Engineer: The target is the bacterial ribosome assembly RNA-binding protein YhbY: MLTTKQTVKLRSMAMNLKDIFQVGKEGLSHNIIKGIRDAIEAHELVKISVLKTVETPIKEIALDIASQTNSQLVQIIGRNIVLYRASKKRIIKF

The starting nanobody, numbered sequentially along its chain, is: QVQLVESGGGLVQPGGSLRLSCAASGIIFRLHAMGWYRQAPGKQRELVARSVGGSYIQYADSVKGRFTISRDNDKSTVYLQMNSLKPEDTAVYYCNIIERDYKRGRSYESWGQGTQVTVSS

Analyst: All structures and effects of sequence changes here are computed predictions, not measurements.

Engineer: What does Y102E+S107Y do in CDR3?

Analyst: The mutant ranks far lower than the starting design, our baseline. Binder Tyr102 hydrogen-bonds to target His43 and rests against Ile91, while binder Ser107 hydrogen-bonds to the backbone of target Asn16 and Lys18. The mutant has no reliable placement, so the new contacts are unknown, and either edit could be responsible.

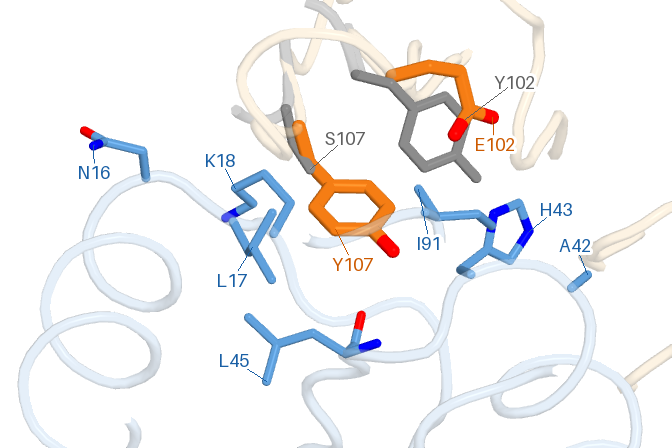
Y102E+S107Y overlaid on the baseline pose near target Asn16, Lys18 and His43, with old side chains gray, new ones orange and target residues blue. Dashes in these pictures mark polar contacts in a single prediction; the text follows the consensus of the predictions, so the two can differ.

Engineer: And Y56P, in CDR2?

Analyst: The modelled interaction gets much weaker. Binder Tyr56 lies against target Phe21, Asn31, Ile32 and Gly35, and with proline no dependable binding mode emerges. Proline probably cannot cover this largely nonpolar patch, and it may also distort the loop.

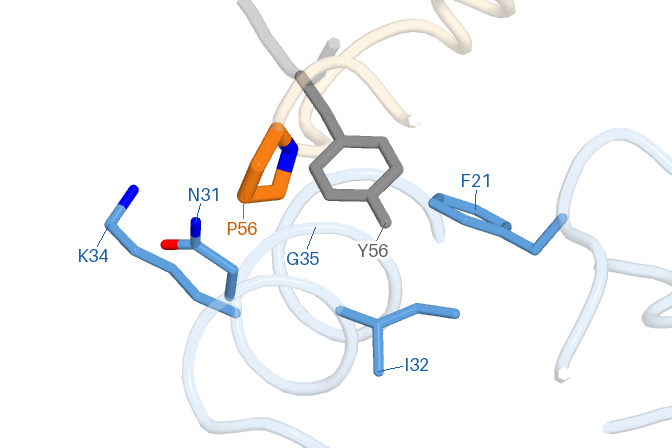
Y56P overlaid on the baseline pose beside target Phe21, Asn31 and Ile32.

Engineer: How does G105L+R106K fare in CDR3?

Analyst: It ranks lower. Binder Gly105 only grazes target Met13, Asn16 and Leu17, and binder Arg106 leans on that same Asn16. The mutant's placement is uncertain, and the cost of adding leucine cannot be separated from that of replacing arginine.

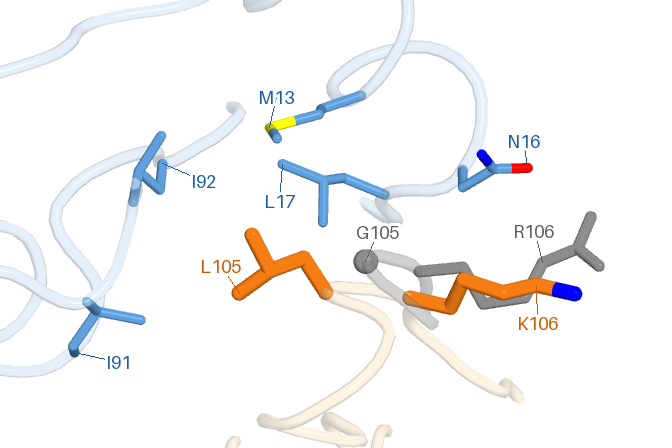
G105L+R106K near target Met13, Asn16 and Leu17.

Engineer: What about R100L+E109R, in the same loop?

Analyst: The pair is expected to reduce affinity sharply. Binder Arg100 contacts target Leu17 and hydrogen-bonds to the Leu45 backbone, while binder Glu109 forms a salt bridge with target Lys18. No convincing complex emerges. Leucine's side chain cannot donate that hydrogen bond, and arginine would repel the lysine, so both edits are suspect.

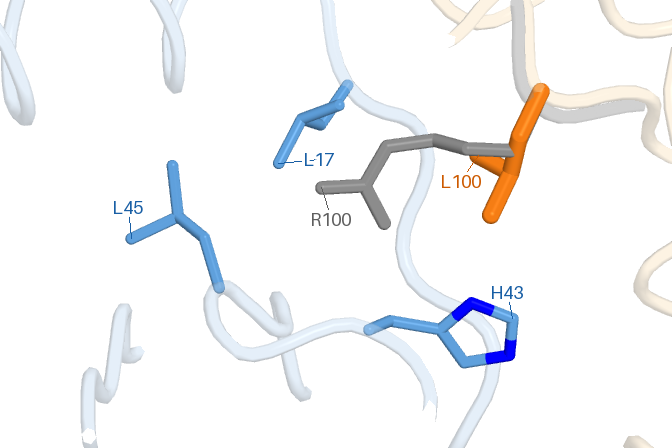
R100L overlaid on the baseline pose by target Leu17, His43 and Leu45.

Engineer: What happens with Y56R+G105N?

Analyst: This mutant is much less likely to bind, by the model, and has no settled orientation. It trades the binder's aromatic ring at target Phe21 and Ile32 for a charge, and adds a polar group near target Met13 and Leu17. Either could suit its greasy surroundings poorly.

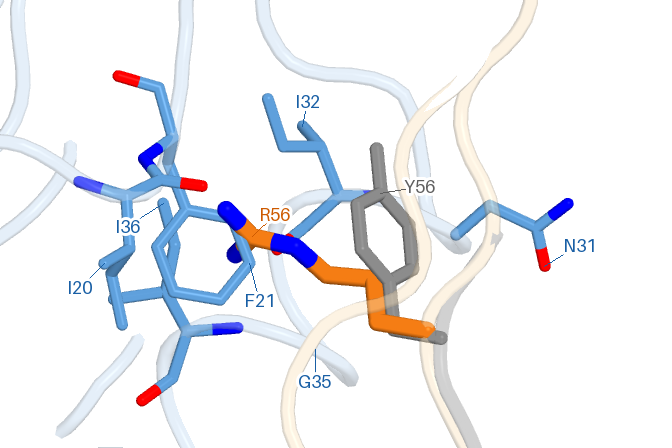
Y56R overlaid on the baseline pose near target Phe21, Ile32 and Gly35.

Engineer: How about R100K alone?

Analyst: It ranks far lower, and the docking becomes unreliable. Lysine keeps the positive charge, so charge alone seems insufficient. I infer that binder Arg100 needs its reach and flat guanidinium group to lie along target Leu17 while bonding to the Leu45 backbone.

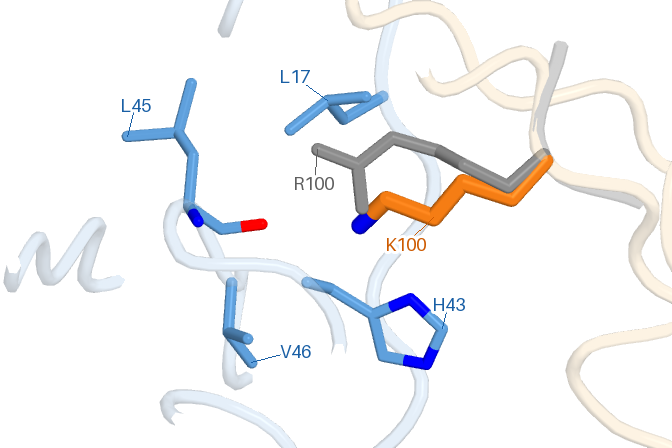
R100K overlaid on the baseline pose by target Leu17, His43 and Leu45.

Engineer: And R30H, in CDR1?

Analyst: The modelled interaction gets weaker. Binder Arg30 has no consistent contact with the target in the baseline, and the histidine mutant cannot be placed with confidence. The contacts don't explain this one.

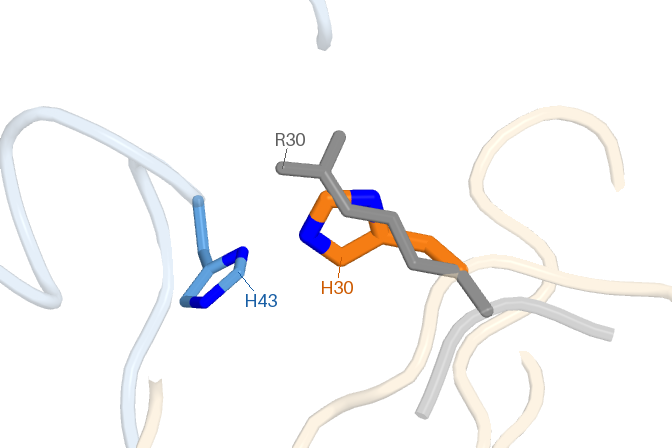
R30H near target His43.

Engineer: What does R50N do in CDR2?

Analyst: A large drop in affinity is predicted. Binder Arg50 sits against target Ile20 and hydrogen-bonds to its backbone. Asparagine can donate hydrogen bonds too, but is probably too short for this job, and the mutant finds no clear position on the target.

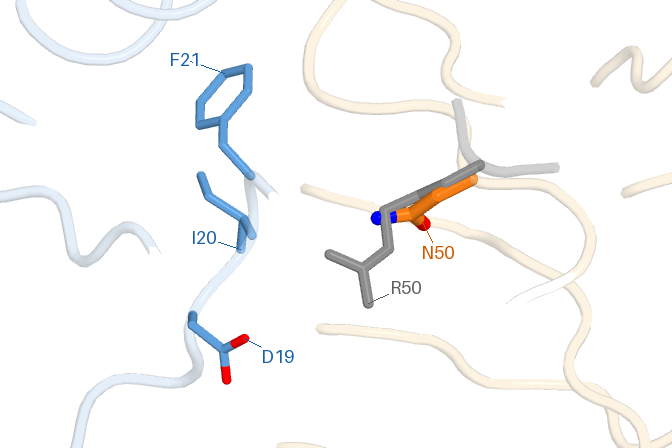
R50N beside target Asp19, Ile20 and Phe21.

Engineer: What about R50I+R100I?

Analyst: That ranks lower, again without a trustworthy complex. Isoleucine might suit nonpolar neighbours such as target Ile20 and Leu17, but it cannot replace the hydrogen bonds that the two binder arginines make to the target's backbone. Their separate costs are unresolved here.

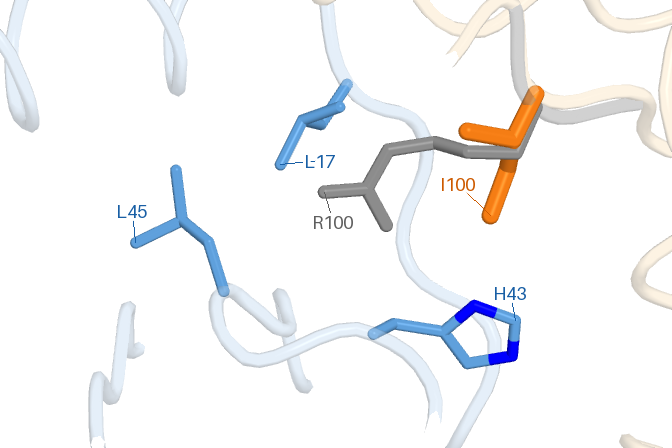
R100I overlaid on the baseline pose near target Leu17, His43 and Leu45.

Engineer: How does Y102T fare?

Analyst: It ranks higher and becomes the baseline. Like the tyrosine, binder Thr102 hydrogen-bonds to target His43 and touches both His43 and Ile91. The ring is apparently dispensable. A compact polar residue may fit more easily, though the unchanged contacts don't account for the gain.

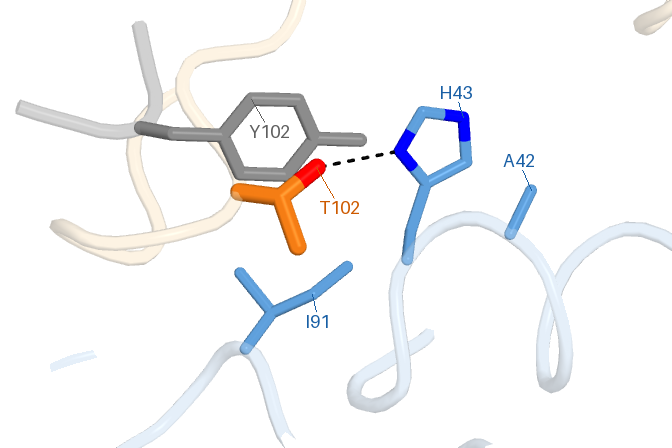
Y102T beside target Ala42, His43 and Ile91.

Engineer: And Q58W+G105M, spanning CDR2 and CDR3?

Analyst: The pair is expected to enhance affinity, and both edits carry forward. In the baseline, binder Gln58 only brushes target Gln22, whereas Trp58 rests against Gln22 and Leu51. Binder Met105 nestles among target Met13, Leu17, Leu45 and Ile92, a hydrophobic cluster that glycine left almost unused.

Elsewhere, binder Tyr56 gains a hydrogen bond to the target's Gln22 backbone, while binder His32 loses contact with target Ile20 and His43. Added nonpolar burial plausibly outweighs that loss, but neither edit can take sole credit.

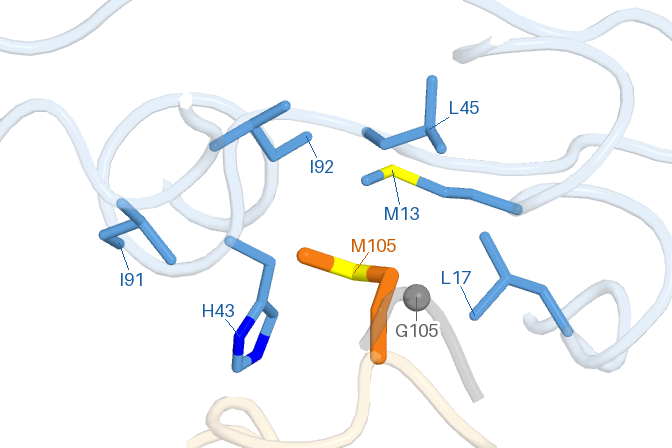
G105M among target Met13, Leu17, Leu45 and Ile92.

Engineer: What does S107D do?

Analyst: The modelled interaction gets much stronger, making this the new baseline. Binder Asp107 keeps serine's contacts, bonding to the backbone of target Asn16 and Lys18 and lying against Leu17 and Lys18. Binder His32 recovers its contacts, while Tyr56 loses its new hydrogen bond and Trp58 leaves target Leu51. A negative charge near target Lys18 may help, but no new salt bridge appears, so the contacts don't fully explain so large a gain.

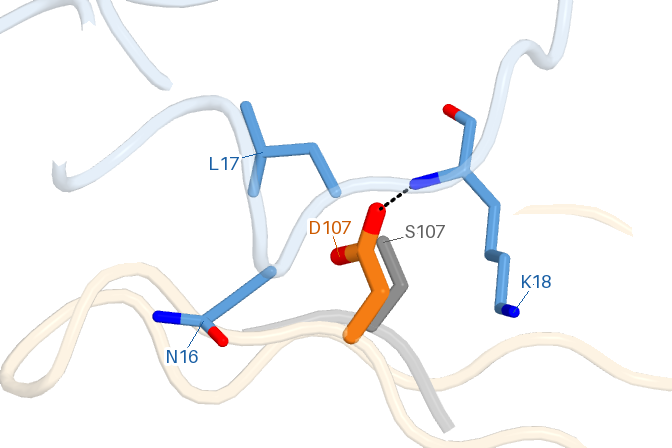
S107D alongside target Asn16, Leu17 and Lys18.

Engineer: What about R100S on that baseline?

Analyst: It is far less likely to bind, by the model. Binder Arg100 now touches target His43 as well as Leu17, and still bonds to the Leu45 backbone. Serine presumably cannot span those residues, and the complex becomes poorly defined, as it does with lysine.

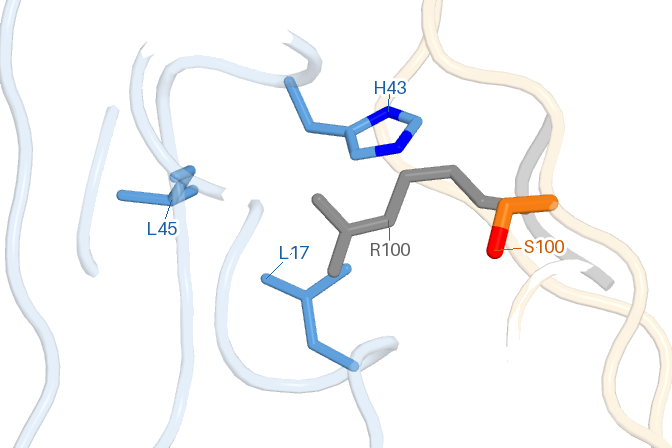
R100S overlaid on the baseline pose near target Leu17, His43 and Leu45.

Engineer: How does H32T+T102N fare, across CDR1 and CDR3?

Analyst: The mutant ranks higher and takes over as the baseline. Binder Thr102 has by now only marginal contact with target His43 and Ile91. Asn102 hydrogen-bonds to target His43 and the Ala42 backbone, and meets Ile91. Binder Thr32 still touches target His43, but gives up histidine's hydrogen bond there and its contact with Ile20. Binder Arg50 also stops leaning on target Ile20. The amide's two bonds may compensate, although the edits aren't tested separately.

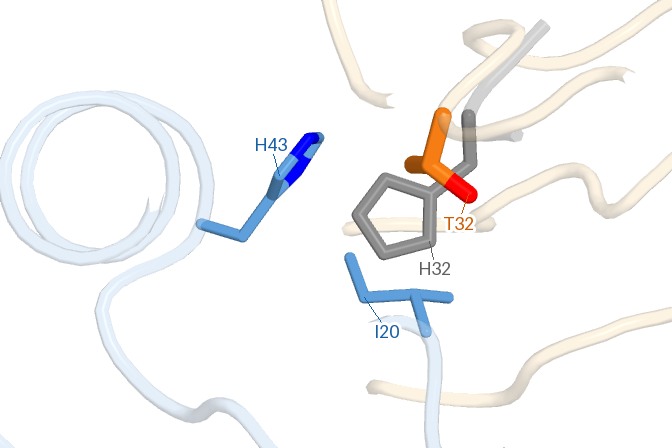
H32T near target Ile20 and His43.

Engineer: And W58R?

Analyst: That is expected to reduce affinity greatly. Binder Trp58 lies against target Gln22, but arginine makes no lasting contact and the nanobody shifts. In its framework, Leu47 loses target Gln22, and Asp61 loses a salt bridge with target Lys25 while moving away from the like-charged Glu26. The broad ring probably helps seat this side of the binder.

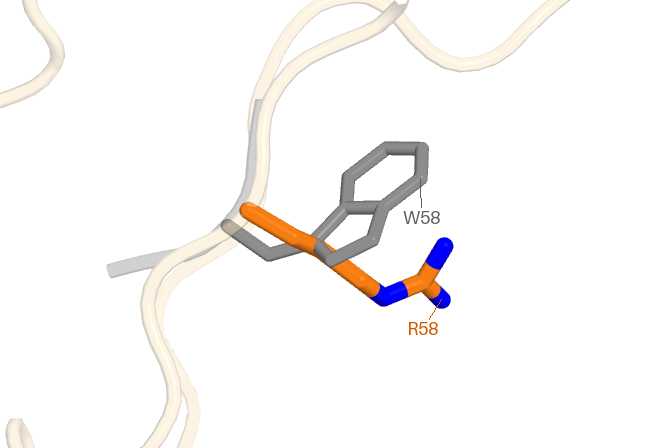
W58R with the baseline binder overlaid on the new pose, and no target residue close enough to be drawn.

Engineer: What happens with S55D+D107E?

Analyst: It ranks far lower. Binder Ser55, in CDR2, only skims target Lys34 and Asp38, and aspartate puts a negative charge close to that Asp38. Binder Glu107 keeps the backbone hydrogen bonds but no longer rests against target Lys18. Repulsion, a poorer fit of the longer acid, or both could be responsible.

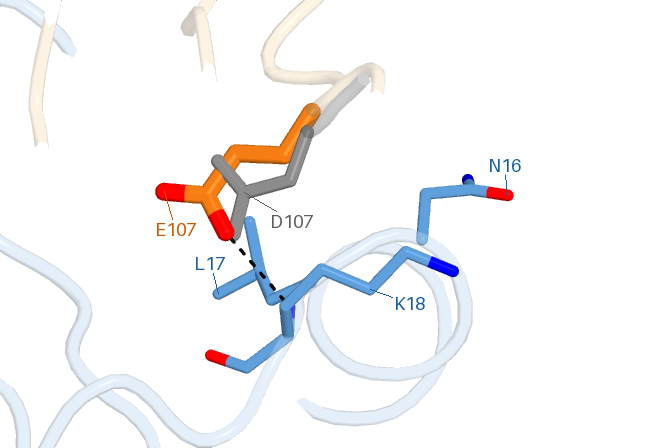
D107E alongside target Asn16, Leu17 and Lys18.

Engineer: How about I98W+R100N, in CDR3?

Analyst: The modelled interaction weakens drastically, leaving no credible arrangement. Binder Ile98 fits against target Lys18 and Ile20, where tryptophan may be too bulky. However, the mutant also removes binder Arg100 and presumably its bond to the target's Leu45 backbone, which could be enough to explain the drop.

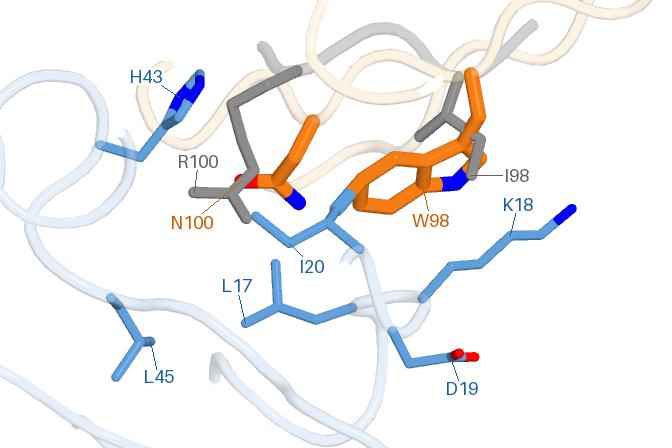
I98W+R100N near target Leu17, Lys18, Ile20 and Leu45.

Engineer: And M105D+E109K?

Analyst: By the model, binding becomes much less likely, and the placement is uncertain. Aspartate would bring a charge into the target's hydrophobic cluster around Met13 and Leu45, which binder Met105 occupies. Lysine would turn binder Glu109's salt bridge with target Lys18 into repulsion. Both look unfavorable, but their shares are unknown.

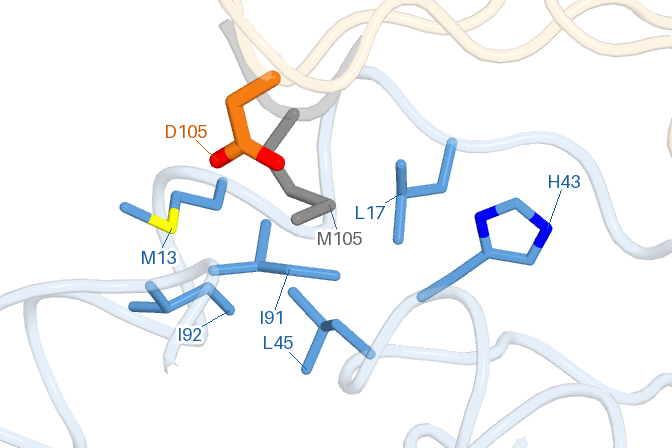
M105D overlaid on the baseline pose among target Met13, Leu17, Leu45 and Ile92.

Engineer: Which design comes out best overall?

Analyst: The one carrying H32T+Q58W+Y102N+G105M+S107D, which ranks far above the start and has a confidently predicted interface: QVQLVESGGGLVQPGGSLRLSCAASGIIFRLTAMGWYRQAPGKQRELVARSVGGSYIWYADSVKGRFTISRDNDKSTVYLQMNSLKPEDTAVYYCNIIERDNKRMRDYESWGQGTQVTVSS

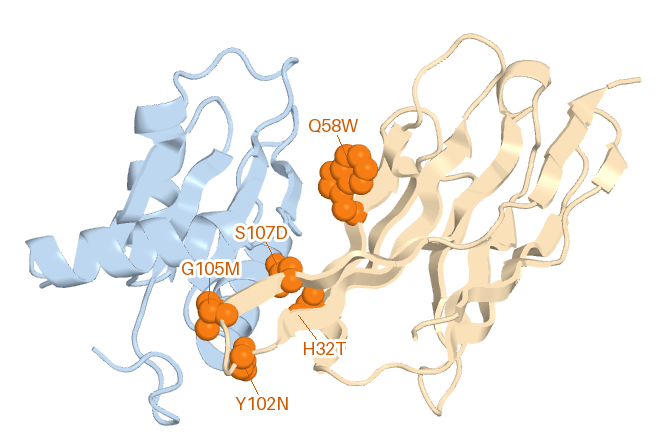
The final complex, with the target pale blue, the binder pale orange and side chains that differ from the start as orange spheres.

Engineer: What does this target want from a binder?

Analyst: The predictions favor hydrogen bonds to the target's backbone, surrounded by nonpolar contact. On the binder, they favor Arg100 reaching target Leu45, Arg50 reaching the Asp19 and Ile20 stretch, and a short acid, Asp107, along target Asn16 to Lys18. Binder Glu109 pairs with target Lys18, and a compact polar residue at binder position 102 suits target Ala42 and His43.

For the nonpolar contact, they favor binder Tyr56 over target Phe21 and Ile32, and Trp58 against target Gln22. The best design also has Ala33, Val52 and Ile98 around target Ile20, and flexible Met105 in the cluster of target Met13, Leu17, Leu45 and Ile92. Hydrophobicity at binder position 105 is no guarantee, since leucine there, paired with R106K, ranks lower.

The clearest things to avoid are replacing binder Arg100, even with lysine, shortening Arg50, and losing the rings at 56 and 58. With less certainty, because those edits come in pairs, the predictions also argue against a charge in the hydrophobic cluster, a positive residue facing target Lys18, and an acid beside target Asp38.